# Redesigning a minibinder against an AsnC family regulator

The surface this binder covers is a mostly helical patch on an AsnC family transcriptional regulator from Ignicoccus, where positively charged side chains sit among small hydrophobic ones. The binder is a helical miniprotein of 85 residues. All structures and binding effects here are computed estimates that have yet to be checked by experiment.

Target sequence: MRGHKDLDELDYKILSLLMENARKGVREIARELNVSPATVHNRLKKMLSKGIIKGFVPLMDFSVLGYQVTAIIMLSVEGSKLKELEEELKNIKNVIAIYDITGDYDVLLIAKFKDVKALDFFVKDLLERKEIKKSVTHIAFNVVKEDFRVPL

Starting binder: GPSEEEIKERILELIEFVIDEVDEKDGEELRKFAEEIAPFSPFEDFVYWVYRFALEIADESPEEKAERIREKADEIMEMLREANQ

Co-folded model of the target and the binder:
């Protein structure tokens, strides 16, 4: 099976510390876990190279940056074209999440826009694609929680 | 620009400065870290991680010494940037 299954207890402890504060350095982590800084370095390098840690970004309030609209967009897509469409949508920076879903729709997007006009343009542009059979768009009144962390 | 050997010499000078003028234990820890990662790191990555470790030491040092560590570490990174031009 593809995937990263060789994480041990130390790896999980490092990940837990980084989920609390990703700015912790190897020296600090090493002291907290009673291991050498080189050990921490090597484990971080492994987790980055294997894609277990995909990168480091700040958690931001996008509304402060002018992104006032959060949209939940569901698409019904011609089955033979679904994979190709998903690969294209992956590259759109405003789309922060894409899920294959069950039910009457095939794809769910979560996307951020500066205003409703930008959202409208995006949806209309999507619907010009022949492979998209229908769409439903919901605008979030509030973003109550967007926390991309899970318990370890 | 500066050679890898010149940059390595400056790293050794930083290590010795920390040992002699800042905190012997912290400087020896920096030396050990550098020695342990060097065989497994491309040179640019090696320099970067030594730099990061030095900044951690600086953050835990009295401000006068911290500033001197940061200055020496920054000089090393400038040498690396010049070497890549």
């Amino acid at each position: 099976m593809r995937g990263h299954k060789d994480l041990d207890e130390l790896d999980y402890k490092i990940l837990s510390l980084l989920m609390e504060n990703a700015r912790k350095g190897v020296r600090e982590i090493a002291r907290e876990l009673n291991v050498s800084p080189a050990t921490v370095h090597n484990r971080l390098k492994k987790m980055l190279s294997k894609g277990i840690i995909k990168g480091f970004v700040p958690l931001m309030d996008f509304s402060v940056l002018g992104y006032q609209v959060t949209a939940i967009i569901m698409l019904s897509v011609e089955g033979s074209k679904l994979k190709e469409l998903e690969e294209e949508l992956k590259n759109i920076k405003n789309v922060i999440a894409i899920y294959d879903i069950t039910g009457d729709y095939d794809v769910l997007l979560i996307a951020k826009f500066k205003d409703v006009k930008a959202l409208d343009f995006f949806v209309k542009d999507l619907l010009e694609r022949k492979e998209i059979k229908k769409s439903v768009t919901h605008i979030a009144f509030n973003v109550v929680k967007e926390d991309f962390r899970v318990p370890l | 620009g500066p050679s890898e050997e010149e940059i390595k010499e400056r790293i050794l000078e930083l290590i010795e400065f920390v040992i002699d003028e800042v905190d012997e234990k912290d400087g020896e820890e920096l030396r050990k870290f550098a020695e342990e990662i060097a065989p497994f790191s491309p040179f640019e990555d090696f320099v970067y991680w030594v730099y990061r470790f030095a900044l951690e030491i600086a953050d835990e040092s009295p401000e006068e010494k911290a500033e001197r560590i940061r200055e020496k570490a920054d000089e090393i990174m400038e040498m690396l940037r010049e070497a890549n031009q």

At the outset, the binder's Asp26, Glu29 and Glu60 form salt bridges with the target's Arg27, and its Glu56 hydrogen bonds to the target backbone from Val26 to Glu28. The binder's Phe33, Ile37 and Phe53 lie across a stretch made of the target's Val26, Pro37, Ala38 and His41. Each variant is built from, and compared with, the best design so far, called the working design. Substitutions are always in the binder.

1. Is the E36F, I37Q, E56Y variant predicted to bind worse than the working design? Result: Yes, far worse. No reliable binding mode emerges. In the starting binder, Glu36 and Ile37 touch the target's Ala38, while Glu56 accepts hydrogen bonds from the target backbone. A bulky tyrosine is unlikely to replace that carboxylate, though any of the three substitutions could be responsible.

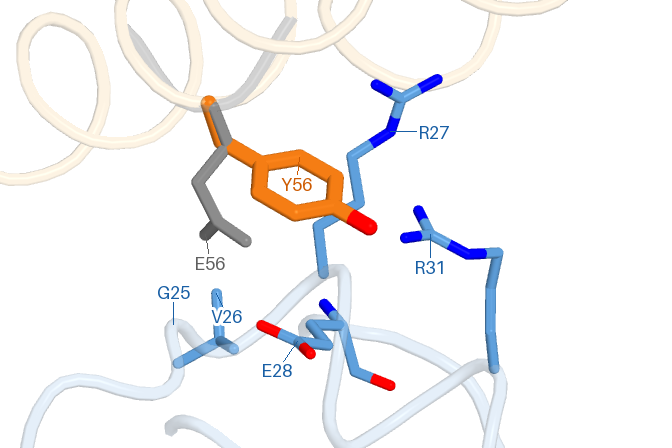
E56Y overlaid on the earlier pose near target residues Gly25 to Glu28 and Arg31, with the old side chain gray, the new one orange and the target blue. Each close-up shows one of several predicted models, with close polar atoms joined by dashes; the discussion ignores those that don't recur across predictions.

2. Do F33L, I37M and F53Y push the predicted affinity up or down? Result: Down, sharply. The model can no longer place the binder with confidence. The original side chains together cover the target's Val26, Pro37, Ala38 and His41. Losing the broad ring of Phe33 may leave that patch poorly filled, but this substitution is not tested alone.

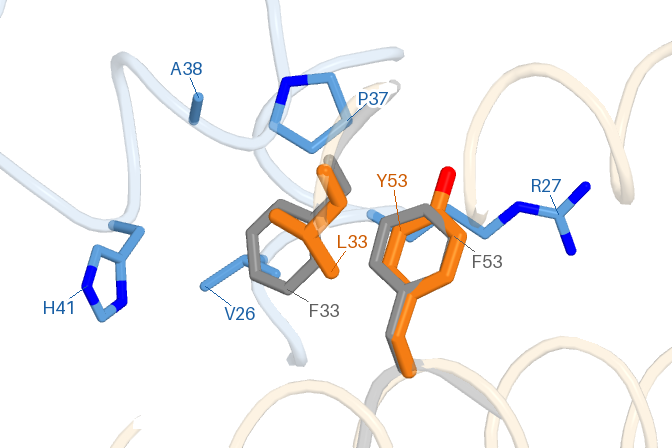
F33L and F53Y overlaid on the earlier pose, with target Val26, Arg27, Pro37, Ala38 and His41.

3. Would E36D be expected to compromise the binder's hold on the target? Result: Unlikely; the hold probably stays the same. Aspartate keeps the charge on a shorter side chain and still touches the target's Ala38, so little changes. The starting binder remains the working design.

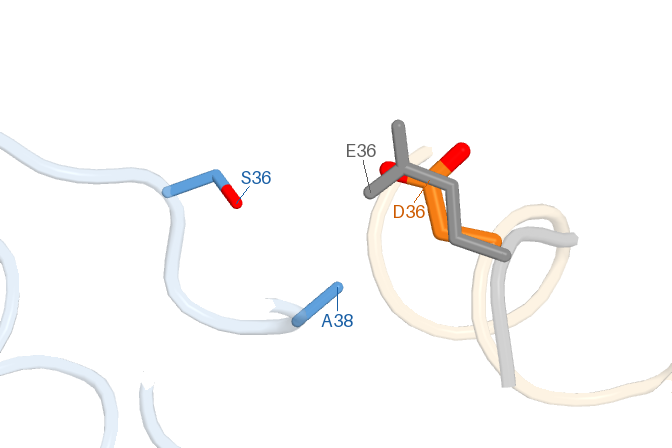
E36D beside target Ser36 and Ala38.

4. Is the F40Y, E56D, E60I variant best classed as enhancing, reducing or neutral for predicted affinity? Result: Strongly affinity-reducing. The complex has no dependable pose. Isoleucine cannot make the salt bridges that Glu60 forms with the target's Arg27 and Arg31, and Asp56 has less reach toward the target backbone. Both are plausible costs, while F40Y alters a residue whose contact with the target's Lys45 is a backbone hydrogen bond.

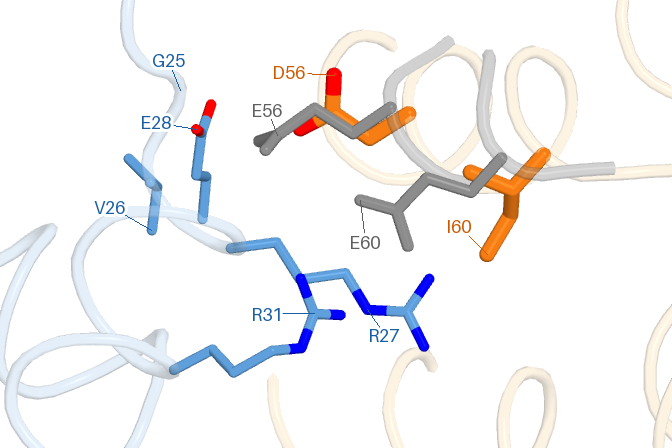
E56D and E60I with target Gly25 to Glu28 and Arg31.

5. Does the I37L, E56Q, E60L variant bind worse in the model? Result: Yes, by a wide margin. Its placement is uncertain too. Besides reshaping the side chain against the target's Ala38 and His41, it neutralizes two glutamates next to the target's Arg27. That suggests negative charge matters here.

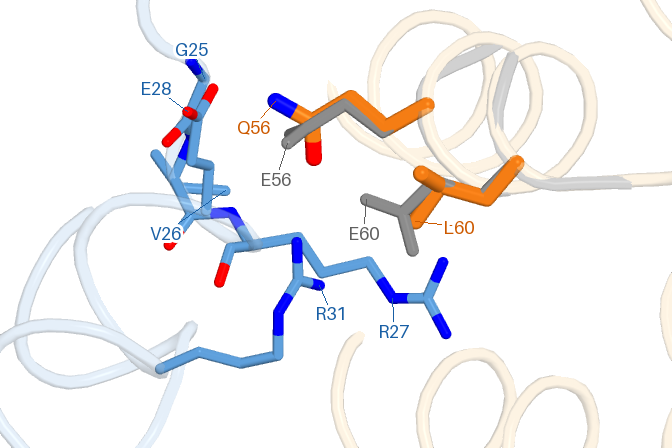
E56Q and E60L overlaid on the earlier pose, with target Gly25 to Glu28 and Arg31.

6. Which way would you expect D20E to move affinity? Result: Neither direction, it seems. Position 20 sits in the binder's first helix, and neither acid makes a lasting contact with the target. The working design is unchanged.

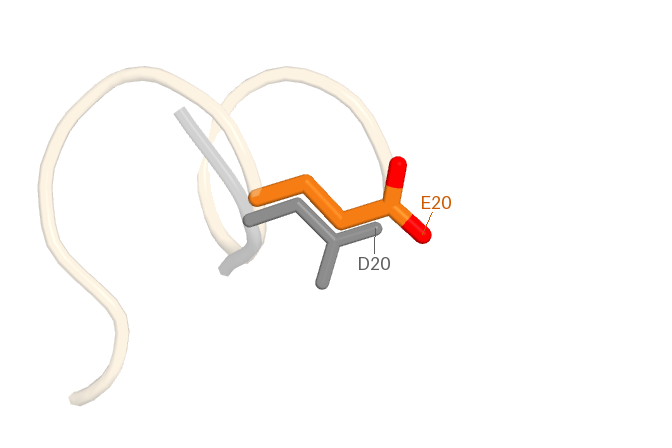
D20E, with no target residue close enough to be drawn.

7. Are I19E, E24K and S41E likely to loosen the modelled hold? Result: Unlikely; it stays about the same. Binder positions 19 and 24 are away from the interface. In a binder loop, Ser41 only grazes the target's His41 and Lys45, whereas Glu41 hydrogen bonds to the first and forms a salt bridge with the second. These contacts bring no clear net gain, and the variant is set aside.

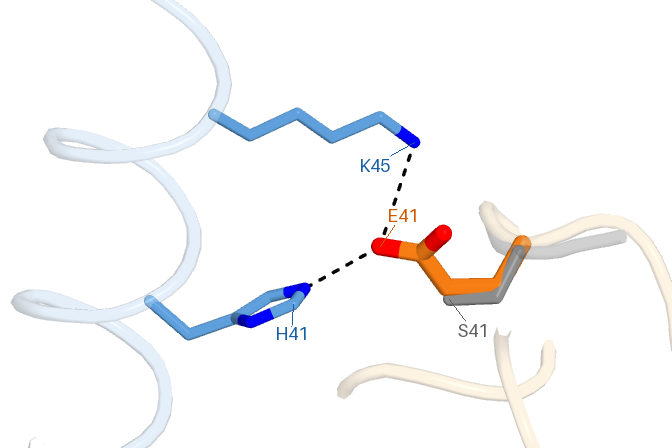
S41E with target His41 and Lys45.

8. How would you classify the predicted effect of E36D, F40I and P42R on affinity? Result: Affinity-enhancing. The binder shifts on the target. Asp36 leaves the target's Ala38 to hydrogen bond with its His41 and pair with its Lys45. Ile40 trades a backbone hydrogen bond for packing against the target's Lys45, Leu48 and Ser49. Arg42, replacing a proline that hardly meets the target, hydrogen bonds to the backbone of the target's Phe56, as does the binder's Asp45. Meanwhile the binder's Phe33 lets go of the target's Pro37 and Ala38. E36D alone was neutral, so the gain probably involves the loop substitutions. All three enter the working design.

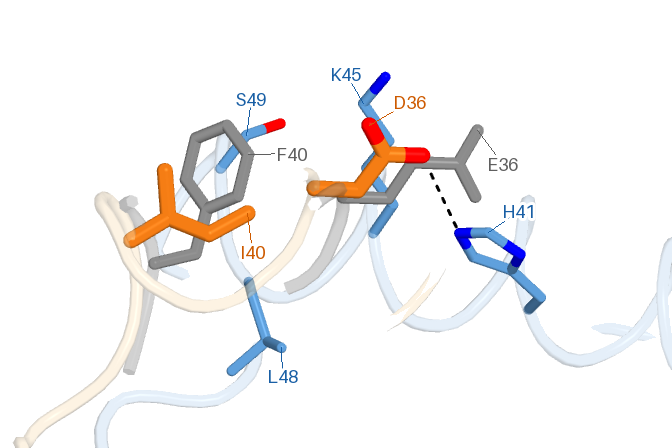
E36D and F40I, with the old binder overlaid on the new pose, near target His41, Lys45, Leu48 and Ser49.

9. Is the F33Q, R52Y, I57T variant computed to be a poorer binder? Result: Yes, much poorer. No convincing pose is found. Phe33 had covered the target's Val26 and His41, and Arg52 had bonded to the target's Arg23 backbone and Glu28 side chain. Losing a hydrophobic ring or a salt bridge could each hurt, while Ile57 had only brushed the target's Arg27.

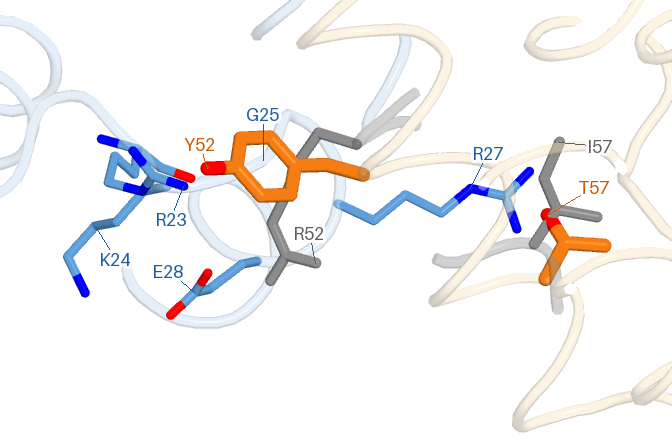
R52Y and I57T overlaid on the earlier pose, with target Arg23 to Gly25, Arg27 and Glu28.

10. In your view, does Y48H raise or lower the predicted affinity? Result: It lowers it. Tyr48, in the binder's third helix, rests against the target's Arg23, but the smaller histidine makes no lasting contact. The binder slides back toward the target's Pro37 and Ala38, and its Lys32 and Asp36 lose the target's His41.

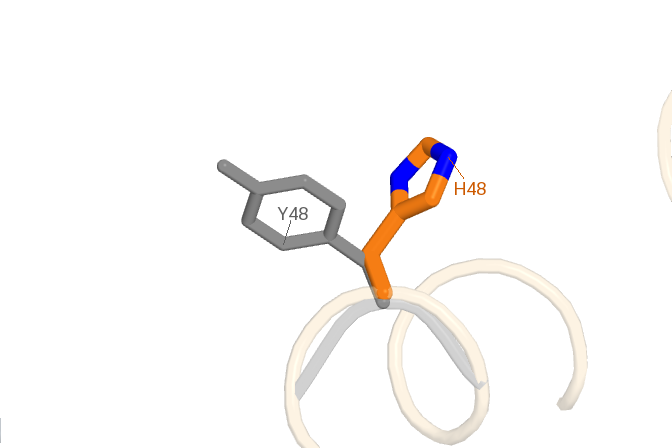
Y48H, with the old binder overlaid on the new pose and no target residue close enough to be drawn.

11. Would Y48R be expected to weaken the binder's grip? Result: Yes, severely. Arginine also fails to hold the contact with the target's Arg23, and the pose slips in the same way. Both replacements suggest that the tyrosine ring helps steady the binder, and repulsion between like charges may explain why arginine fares worse. Tyr48 stays.

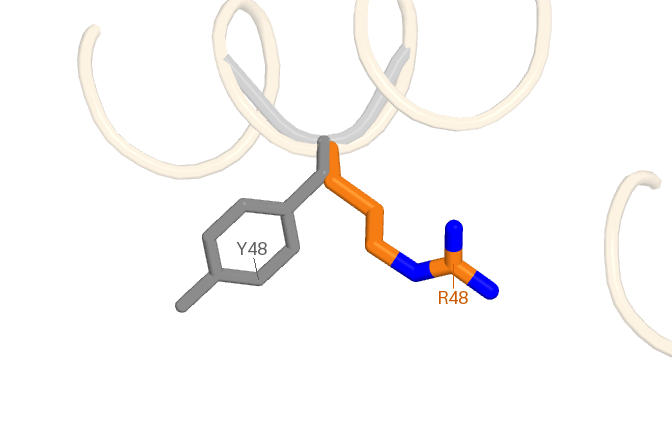
Y48R, with the old binder overlaid on the new pose and no target residue close enough to be drawn.

12. Does F53Y count as enhancing, reducing or neutral for computed affinity? Result: Affinity-enhancing. Both rings lie against the target's Val26 and Arg27, so the contacts do not explain the gain. The added hydroxyl may suit the polar surroundings of the arginine. Tyr53 joins the working design, even though it was part of an unfavorable combination in variant 2.

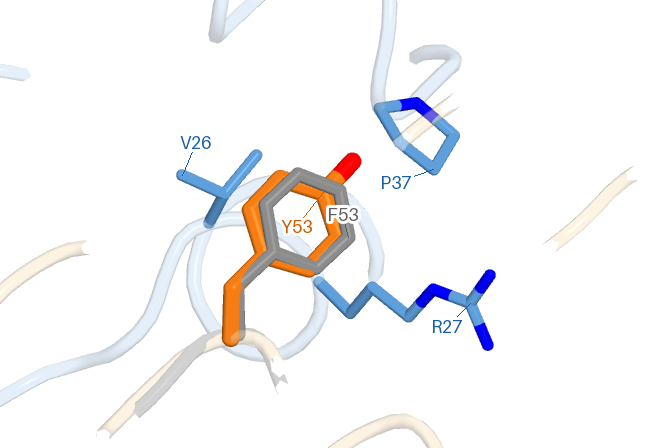
F53Y with target Val26, Arg27 and Pro37.

13. Is predicted binding worse for the I37V, Y53F, E60A variant? Result: Yes, far worse. The model settles on no trustworthy pose. The variant undoes the favorable tyrosine, shortens the side chain touching the target's Leu48, and removes the salt bridges from Glu60 to the target's Arg27 and Arg31. Their separate costs are unknown.

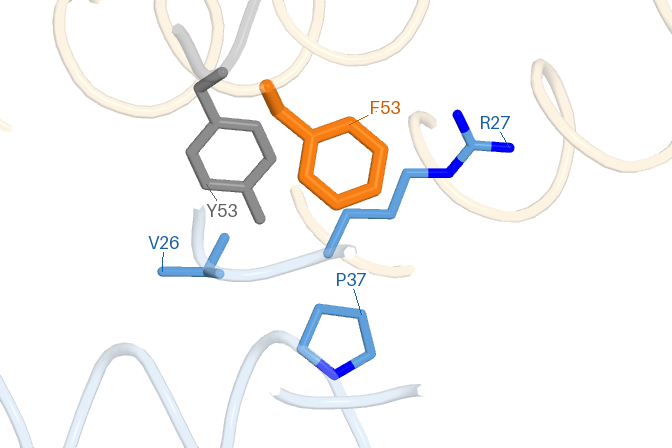
Y53F with target Val26, Arg27 and Pro37.

14. Would you say I37M sends the modelled affinity up or down? Result: Neither, apparently. Isoleucine touches the target's Leu48, and the longer, flexible methionine also reaches its Leu44 and Lys45. The binder's Ile40 loses the target's Ser49, however, which may offset that. The working design keeps Ile37.

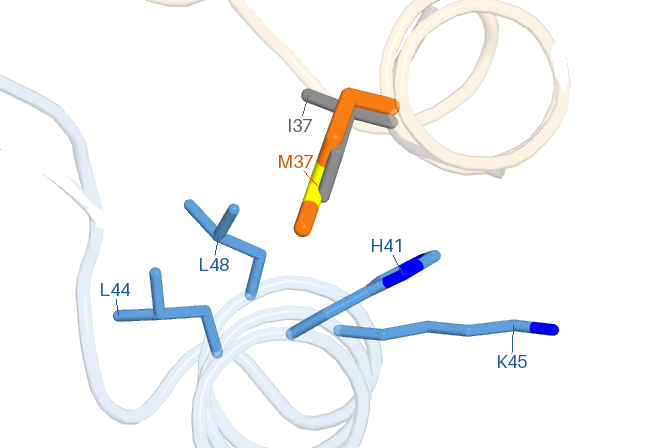
I37M with target His41, Leu44, Lys45 and Leu48.

15. Do E29M and E56D put the predicted hold at risk? Result: Yes, the hold is likely much weaker. Met29 touches the target's Pro37 but gives up the salt bridge to its Arg27. Asp56 keeps the hydrogen bond to the target's Glu28 backbone while losing those to Val26 and Arg27, probably because it is too short. Either loss could drive the decline.

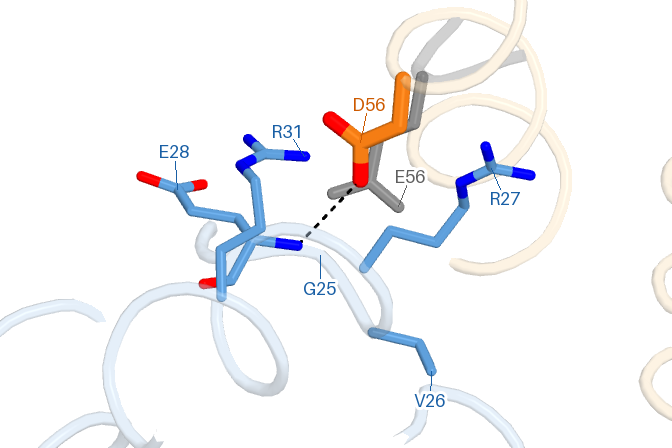
E56D with target Gly25 to Glu28 and Arg31.

16. Which class fits the predicted effect of D36E with I40V: enhancing, reducing or neutral? Result: Strongly affinity-reducing. Glu36 returns to the target's Ala38, abandoning the bonds Asp36 made with its His41 and Lys45. Val40 makes a backbone hydrogen bond to that lysine in place of the isoleucine's packing. As the pose shifts, the binder's Ile37 and Arg42 also lose the target's Leu48 and Phe56, respectively.

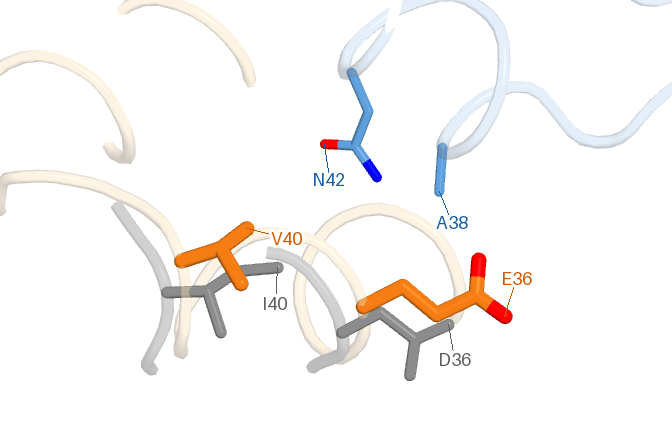
I40V and D36E, with the old binder overlaid on the new pose, near target Ala38 and Asn42.

17. Should the K32R, D36E variant bind worse, by prediction? Result: Yes, much worse. Lys32 lies against the target's His41, but Arg32 finds no stable partner. Glu36 again moves to the target's Ala38, and the binder's Ile40 comes away from the target's Lys45 and Leu48. D36E is shared with the previous variant, which suggests that the shifted pose needs the shorter acid, although either acid served in the starting pose.

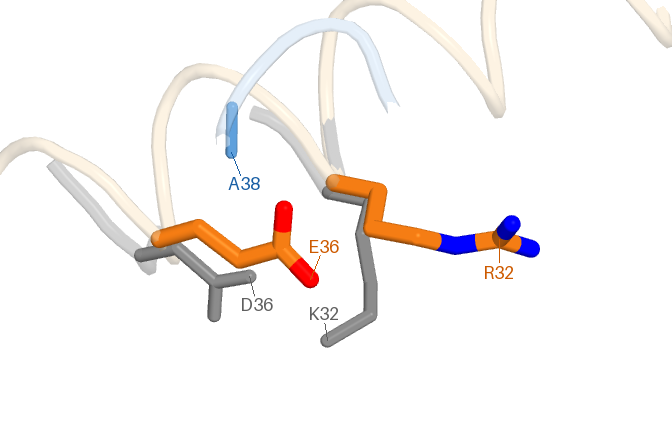
D36E and K32R, with the old binder overlaid on the new pose, near target Ala38.

18. Do I37M and S41M together move the computed affinity up or down? Result: Up. Met37 leaves the target's Leu48 for its His41, Leu44 and Lys45. Met41 lies against that leucine, giving it a hydrophobic partner where serine scarcely reached. Because I37M alone was neutral, the gain probably comes from Met41 or from the pairing. Both substitutions are carried forward.

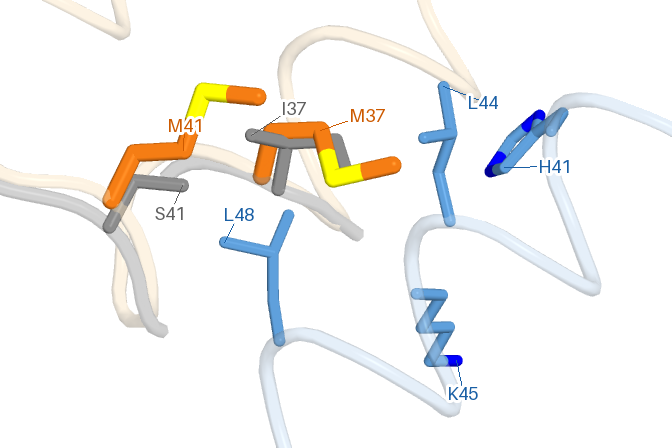
I37M and S41M with target His41, Leu44, Lys45 and Leu48.

19. Is I40V likely to compromise the modelled hold? Result: Unlikely; the hold probably stays the same. Valine keeps the contact with the target's Leu48 and exchanges its Lys45 for Ser49. This tolerance, albeit in a later design, adds to the suspicion that D36E caused the drop in variant 16. Ile40 is retained.

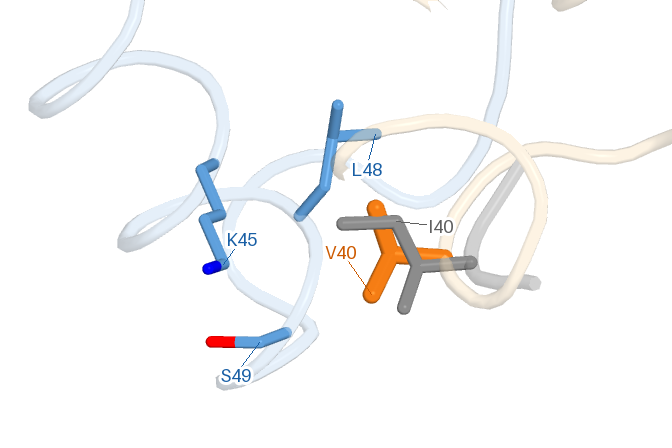
I40V with target Lys45, Leu48 and Ser49.

The best design overall is variant 18, which carries E36D, I37M, F40I, S41M, P42R and F53Y. It has a confidently modelled interface and is predicted to bind far better than the starting binder.

Final binder: GPSEEEIKERILELIEFVIDEVDEKDGEELRKFAEDMAPIMRFEDFVYWVYRYALEIADESPEEKAERIREKADEIMEMLREANQ

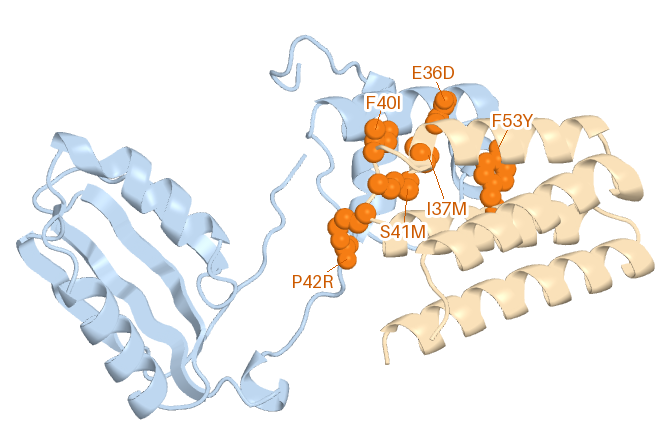
The final complex, with the target pale blue, the binder pale orange and the side chains that differ from the start as orange spheres.

So what does this target want from a binder? Around the target's Arg27 and Arg31, the predictions favor acidic side chains, supplied by binder positions 26, 29, 56 and 60. Glutamate at 56 has the length to reach the target backbone from Val26 to Glu28. Every variant that altered Glu29, Glu56 or Glu60 is predicted to bind far worse, though each carried other substitutions too.

In the middle, the models favor aromatic rings: Phe33 against the target's Val26 and His41, Trp49 against its Leu18, Val26, Leu44 and Phe56, and tyrosine at both 48 and 53. The binder's Arg52 adds a salt bridge to the target's Glu28, and its Asp45 bonds to the backbone of the target's Phe56.

Along the target helix from His41 to Leu48, the predictions favor a short acid at binder position 36, methionines at 37 and 41 together, and isoleucine or valine at 40. They argue against lengthening Asp36 in this pose, replacing Tyr48 with histidine or arginine, and trading away the acids that face the target's arginines.